Researcher: The target is the putative mutator protein MutT4 from Eubacteriales.

Target sequence: MKRIYPTRPIVAASPMVLWSGKVLLVRRRLEPSSGMWSFPGGVIELGETARDTAAREAFEECGIKIKVCELLGNVDSIFHDEKNQVMFHYVILVFRSEYLSGDIHNCDEHEETRWMPLSATGNYKLTRTASLALNWCGAISS

Starting binder: DEEEREELEERFLAMLAGLDELLASADPSEAEQAGKFSKVLEDIRSEFRREGKSAEDIRELLRELEELAANMMAFYFQ

Predicted complex (target, then binder):
Amino acid sequence: MKRIYPTRPIVAASPMVLWSGKVLLVRRRLEPSSGMWSFPGGVIELGETARDTAAREAFEECGIKIKVCELLGNVDSIFHDEKNQVMFHYVILVFRSEYLSGDIHNCDEHEETRWMPLSATGNYKLTRTASLALNWCGAISS
Amino acid sequence: DEEEREELEERFLAMLAGLDELLASADPSEAEQAGKFSKVLEDIRSEFRREGKSAEDIRELLRELEELAANMMAFYFQ
Repeated sequence: MKRIYPTRPIVAASPMVLWSGKVLLVRRRLEPSSGMWSFPGGVIELGETARDTAAREAFEECGIKIKVCELLGNVDSIFHDEKNQVMFHYVILVFRSEYLSGDIHNCDEHEETRWMPLSATGNYKLTRTASLALNWCGAISS
Repeated sequence: DEEEREELEERFLAMLAGLDELLASADPSEAEQAGKFSKVLEDIRSEFRREGKSAEDIRELLRELEELAANMMAFYFQ
């Protein structure tokens, strides 16, 4: 799949996984830099529903099973180059989700996976998607 | 061939210009990270300027630039 100068929007799904006043966050390495804290998630594969993607990614990246609940919203990430051509276009669907089972794994490709208290998320560098989605829930749970 | 090489070079230069613009507009609070991206970008730019490159050499440089671009986009926009 071509991520830069794509022929179509790339659609991804992420679970915002809640458990005991905490949210599941990961920090990936984005060479040459460290990534910010984000939800688990990834590109929707052909033949998957967005909910299937959210559940699959939580298991693959973090080792947990989740109940995927309502769609909270989407984030549109679009960047144009100097010739006004679309260089990057992601649509990220975020689902409120509930922890069911499993212990979080240390993933070789992640710097860290953490159950972060919702009260502490403001102390960390969050991706745009994670920051927006946590604000969507701020009227409900923070 | 020469037409393919020219197309690849045009794609490379367009992407490079877009990434330069992104870095120039980066938030000062992210200056350390922007500096890391800028260093890798400059290394790729230097390799592009070397003489005697085949079409395959340019394809490899384009793949490297695309990977950096994807990481920059993930960092800034995801």

Every structure and binding outcome here is a computed prediction, not a measurement.

Is the predicted effect of A14E, Q33Y and F75V on affinity positive, negative or null?

Modeller: Strongly negative, with no reliable binding pose. In the starting design, our baseline, Gln33 hydrogen-bonds to target Ser33 and Phe75 rests on target Leu30 and Met36. Losing either could matter, but the mutations can't be separated.

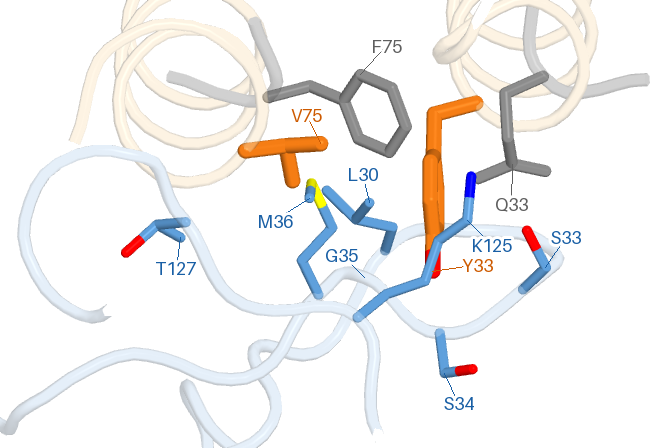
Q33Y and F75V near target Leu30, Ser33 and Met36, with old side chains gray, new ones orange and target residues blue. Throughout, dashed lines are the polar contacts of just the one model drawn; the discussion ignores those that don't recur across predictions.

Researcher: How would you describe the impact of E10P, A14R and E67D on binding?

Modeller: Negative, most likely. Arg14 reaches target Tyr5 and Gln85, but binder Met15 loses target Met87. Proline at position 10 may disturb the first helix.

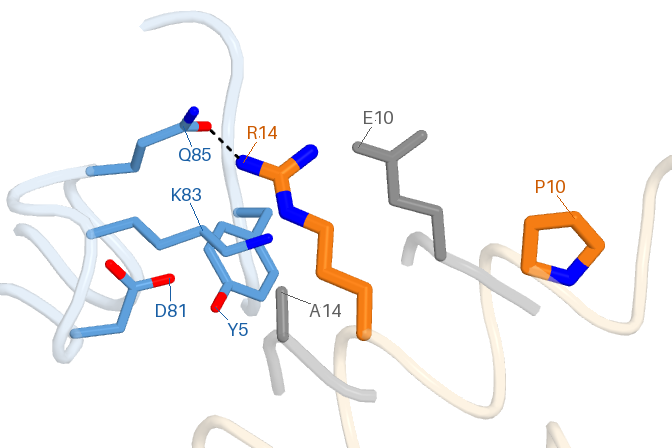
A14R and E10P with target Tyr5, Lys83 and Gln85.

Researcher: Does the E21Y, A69V, Q78F mutant retain less predicted affinity than the baseline?

Modeller: Yes, it retains less. Tyr21 and Val69 gain contacts, but Phe78 lacks the glutamine's contacts with target Phe88 and Tyr90. The binder shifts, perhaps to accommodate the added bulk.

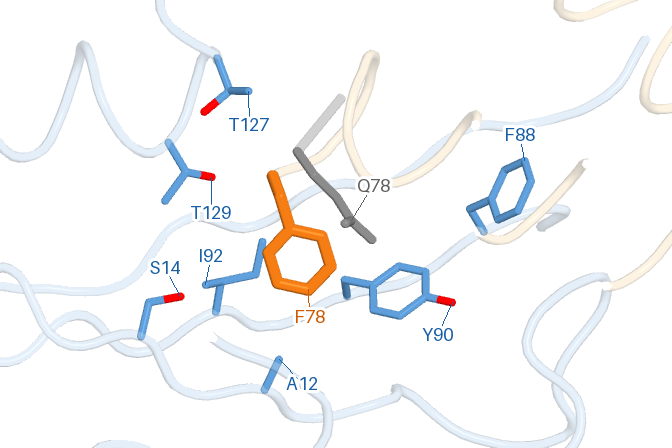
Q78F with target Ala12, Phe88, Tyr90 and Ile92.

Researcher: Would dropping M73Y from the panel mean missing a better binder?

Modeller: No, predicted binding declines sharply, and no dependable pose emerges. Binder Met73 sits against target Phe79, Met87 and Phe88, a greasy patch that may not accept tyrosine's hydroxyl.

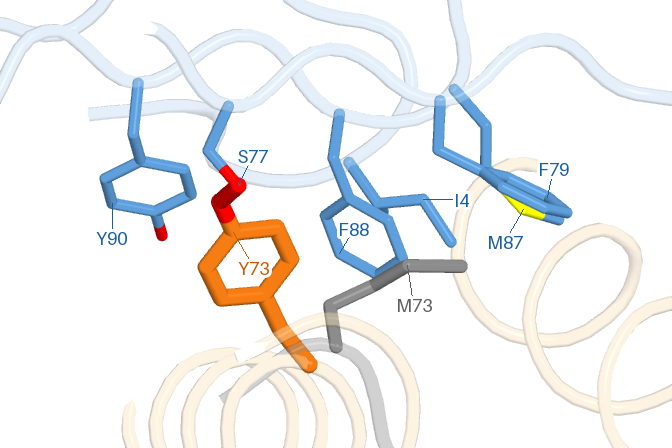
M73Y with target Phe79, Met87 and Phe88.

Researcher: Which way do F37E, M73R and F77H move predicted affinity?

Modeller: Far downward, leaving the pose uncertain. Binder Phe37 covers target Pro32, while Met73 and Phe77 share target Phe79 and Phe88. Charged or polar replacements probably suit these surfaces poorly.

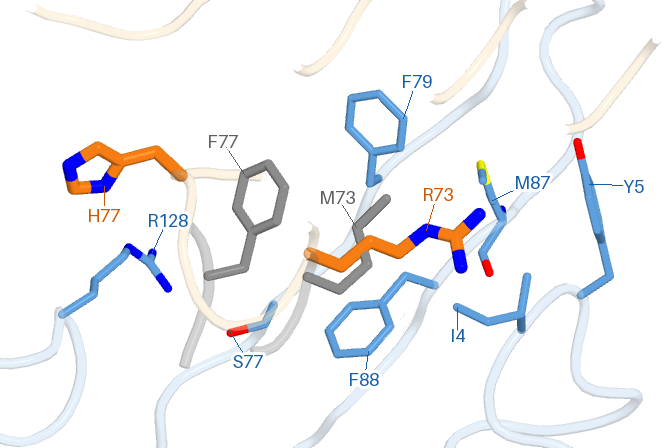
M73R and F77H, laid onto the earlier design's pose, with target Phe79, Met87 and Phe88.

Researcher: What impact does Q78V have on binding?

Modeller: A positive one, by the prediction, so this becomes the baseline. The binder's terminal glutamine lies against target Phe88, Tyr90 and Ile92. Valine keeps Phe88, Ile92 and a backbone hydrogen bond to target Thr129. A compact nonpolar group plausibly fits better here than an amide.

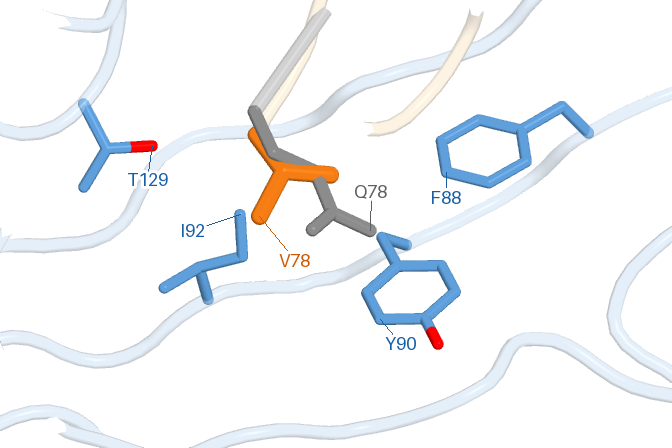
Q78V with target Phe88, Tyr90, Ile92 and Thr129.

Researcher: Is the E10R, K36D, N71D mutant expected to hold less affinity than that baseline?

Modeller: Yes, much less. Asp36 hydrogen-bonds to target Ser33, but Arg10 forfeits a salt bridge with target Lys83. Asp71 loses the asparagine's hold on target Leu30 and the Glu31 backbone, possibly because aspartate cannot donate a hydrogen bond.

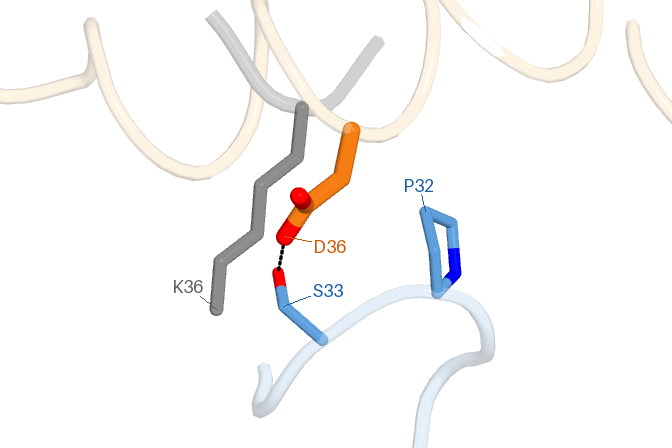
K36D with target Pro32 and Ser33.

Researcher: If I skip F37L, E66P and A74I, do I miss a better binder?

Modeller: No, modelled binding is far poorer, with no credible pose. The original residues touch target Pro32, Ile4 and Leu30, respectively. A proline within the third helix is one suspect.

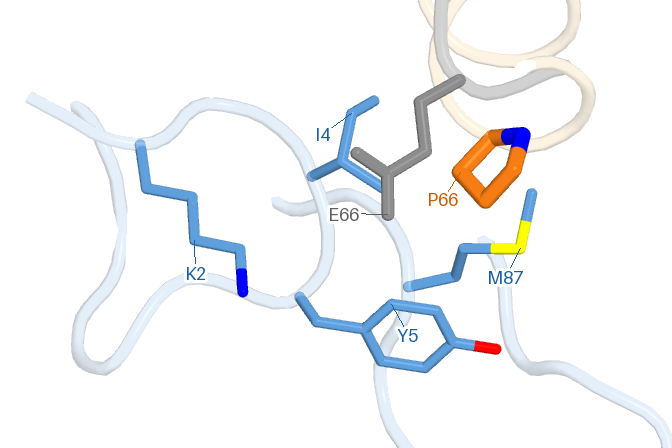
E66P with target Ile4, Tyr5 and Met87.

Researcher: Are Q33E, A74M and Y76F together positive, negative or null?

Modeller: Positive in the prediction, and all three carry forward. Glu33 turns a glancing contact with target Ser33 into a hydrogen bond. Met74 keeps alanine's contact with target Leu30 and extends to Tyr90, perhaps filling spare hydrophobic space. Position 76 only grazes target Arg128 either way.

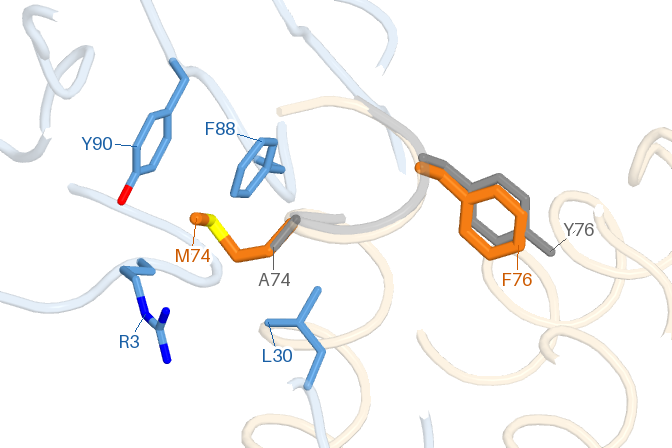
A74M and Y76F with target Leu30, Phe88 and Tyr90.

Researcher: How do E30R, E66L and F75Y affect binding?

Modeller: Negatively, most likely. Arg30 finds target Met36, Leu66 stays on target Ile4, and Tyr75 trades target Gly35 for Ser33. Binder Ser29 loses a backbone hydrogen bond to target Lys125, though no cause stands out.

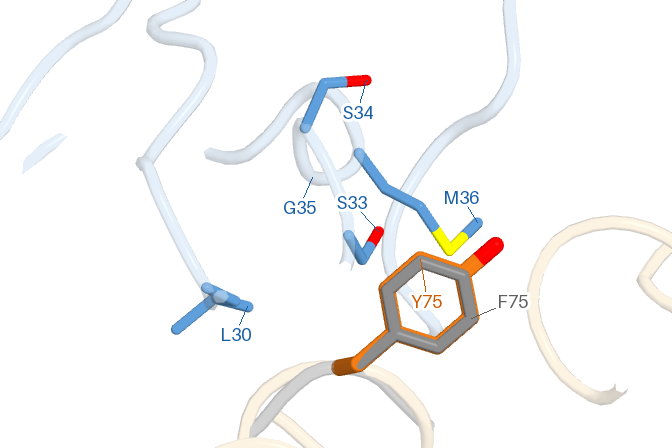
F75Y with target Leu30, Ser33, Gly35 and Met36.

Researcher: Does the L22R, E33F, V78A mutant keep less predicted affinity?

Modeller: Yes, far less. Arg22 puts a charge against target Phe79, Phe33 cannot hydrogen-bond to target Ser33, and Ala78 falls short of target Phe88, Tyr90 and Ile92. Each could contribute.

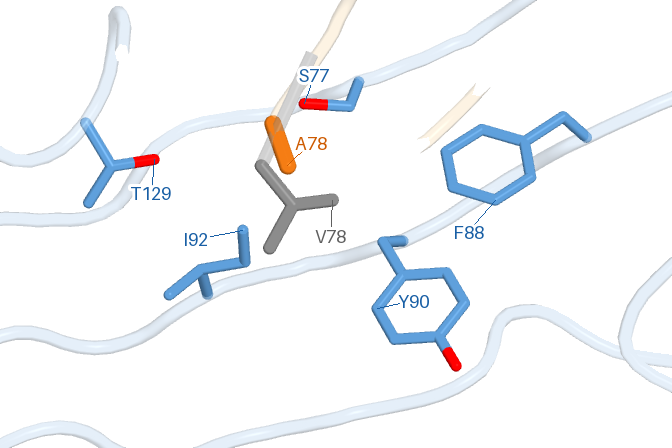
V78A with target Phe88, Tyr90 and Ile92.

Researcher: Would leaving out L22F, E33K and A70K cost me a better binder?

Modeller: No, expected binding drops steeply. Phe22 still meets target Phe79, and Lys33 still bonds to target Ser33. Charge may be responsible, since Lys70 leaves target Ile4 for the positive Arg3, and position 33 lies near target Lys125.

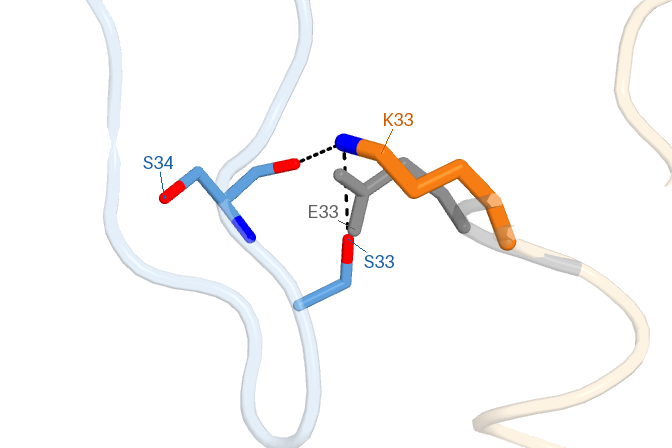
E33K with target Ser33 and Ser34.

Researcher: What is the net effect of E9R, A70L and M73F on predicted affinity?

Modeller: About null, so the baseline stays. Phe73 adds target Ser77 and Tyr90 to methionine's Phe79 and Phe88, and Leu70 reaches target Arg3 and Phe88. Binder Glu33 loses target Ser33, perhaps offsetting those gains. Position 9 stays clear of the target.

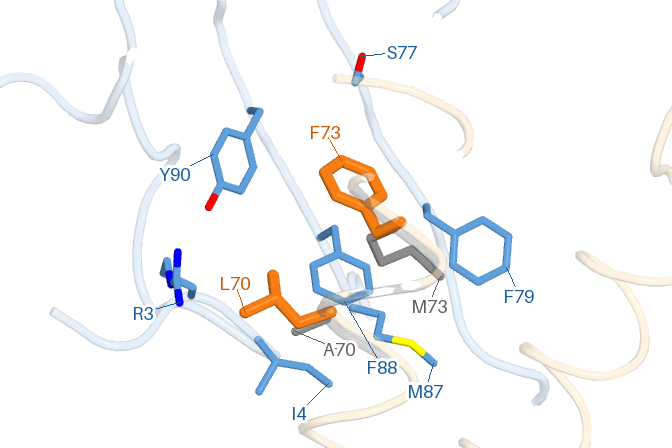
M73F and A70L with target Arg3, Ser77, Phe79, Phe88 and Tyr90.

Researcher: How would you rate A14V, M15L and E66D for binding?

Modeller: Negative, the prediction suggests. Val14 moves from target Lys83 to Tyr5. Leu15 only brushes target Tyr5 and Met87, and Asp66 nearly loses target Ile4, so both may lack the necessary reach.

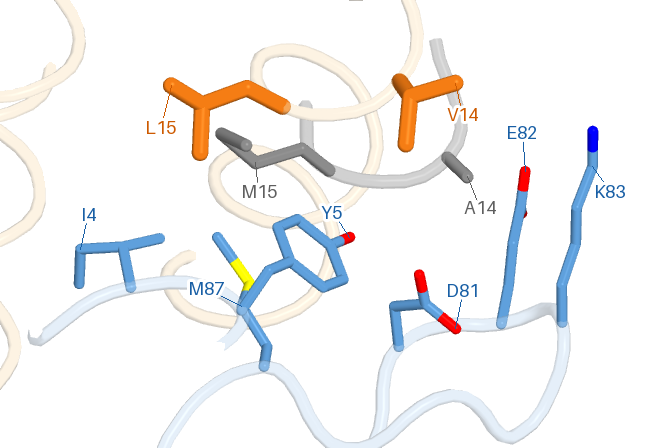
M15L and A14V with target Ile4, Tyr5, Lys83 and Met87.

Researcher: Does the A70Y, M73F, F75T mutant retain less affinity than the baseline?

Modeller: No, it is predicted to hold more and becomes the baseline. Tyr70 leaves alanine's partner, target Ile4, for Arg3 and Phe88, and Phe73 again spreads across the aromatic patch. Thr75 keeps target Met36 and swaps Leu30 and Gly35 for Ser33. Binder Glu30 and Glu32 gain salt bridges to target Arg128 and Lys125. M73F also appears in the preceding neutral mutant with A70L, so the credit belongs to the combination.

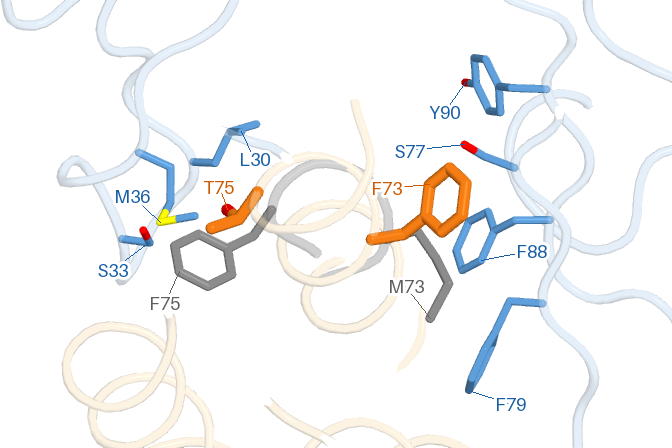
M73F and F75T with target Ser33, Met36, Phe79, Phe88 and Tyr90.

Researcher: Would I overlook a better binder by omitting V40E?

Modeller: No, predicted binding is about the same, and Val40 stays. Either side chain leans on target Pro32, presumably with room for glutamate's charge to face solvent.

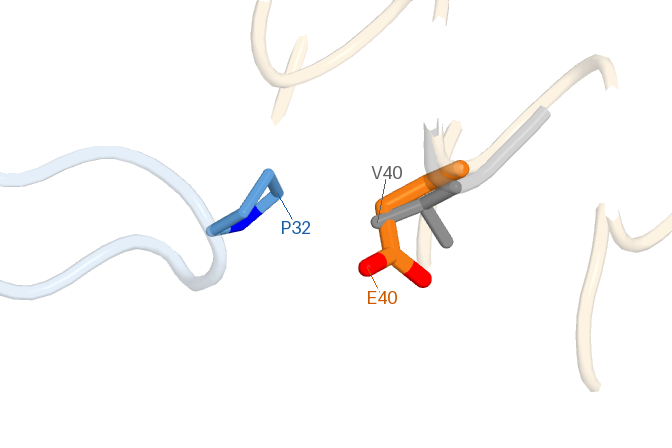
V40E with target Pro32.

Researcher: Do A14P, L22I and M74F raise predicted affinity, lower it or leave it alone?

Modeller: They lower it. Pro14 adds target Asp81 and Glu82, Ile22 keeps target Phe79, and Phe74 adds target Tyr90. Binder Glu33 loses its bond to the target's Gly35 backbone, but V40E does that harmlessly. Helix strain from proline is a possible explanation.

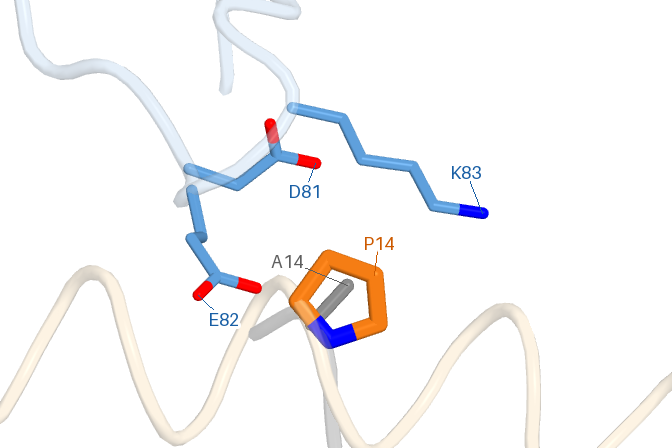
A14P with target Asp81, Glu82 and Lys83.

Researcher: What do E10K, F76K and F77Y do to binding?

Modeller: They most likely weaken it. Their own contacts hardly change, but binder Glu30 loses its salt bridge with target Arg128. Lys76 may be unwelcome beside that arginine.

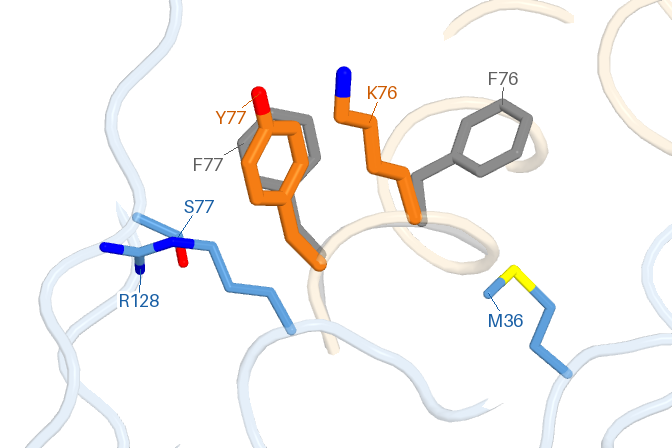
F77Y and F76K with target Ser77 and Arg128.

Researcher: Does the D27E mutant retain less predicted affinity?

Modeller: No, about the same, so it isn't kept. In the binder's loop, aspartate makes no lasting contact, while the longer glutamate reaches target Arg128. That arginine already pairs with binder Glu30, so another partner may add little.

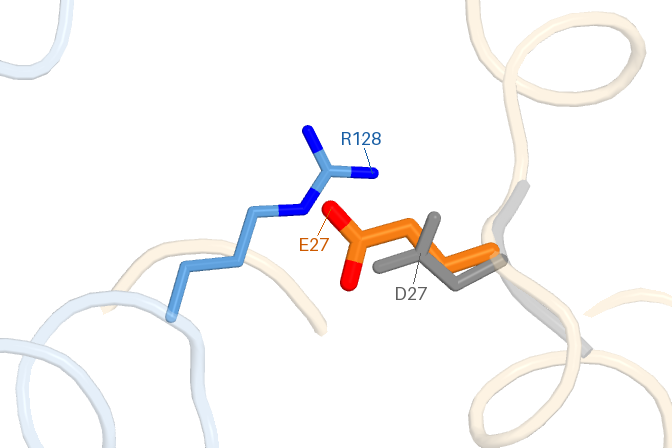
D27E with target Arg128.

Researcher: Which design is best overall?

Modeller: The one carrying Q33E, A70Y, M73F, A74M, F75T, Y76F and Q78V. It is predicted to bind far better than the start, with a confidently modelled interface.

Final binder: DEEEREELEERFLAMLAGLDELLASADPSEAEEAGKFSKVLEDIRSEFRREGKSAEDIRELLRELEELAYNMFMTFFV

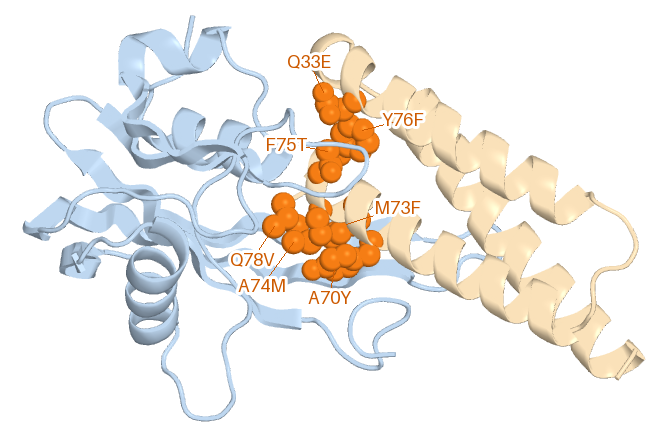
The final complex, with the target pale blue, the binder pale orange and side chains that differ from the start as orange spheres.

Researcher: What does this target want from a binder?

Modeller: The predictions favor a largely nonpolar end to the third helix. Binder Tyr70 and Phe73 cover the target's patch around Phe88, Met74 meets target Leu30, and a compact Val78 meets target Ile92. Backbone hydrogen bonds from positions 76 to 78 hold target Thr127, Arg128 and Thr129.

Around that core, they favor binder Met15 against target Ile4, Tyr5 and Met87, Leu22 against Phe79, and Phe37 against Pro32. Binder Asn71 bonds to the target's Glu31 backbone, Thr75 fits beside target Met36, and glutamates at 30, 32 and 33 complement target Lys125 and Arg128.

They disfavor tyrosine at binder position 73. Less certainly, because those mutations come in groups, they argue against helix prolines, charges on the aromatic patch, shortening Met15 or Val78, and positive residues facing target Arg3, Lys125 or Arg128.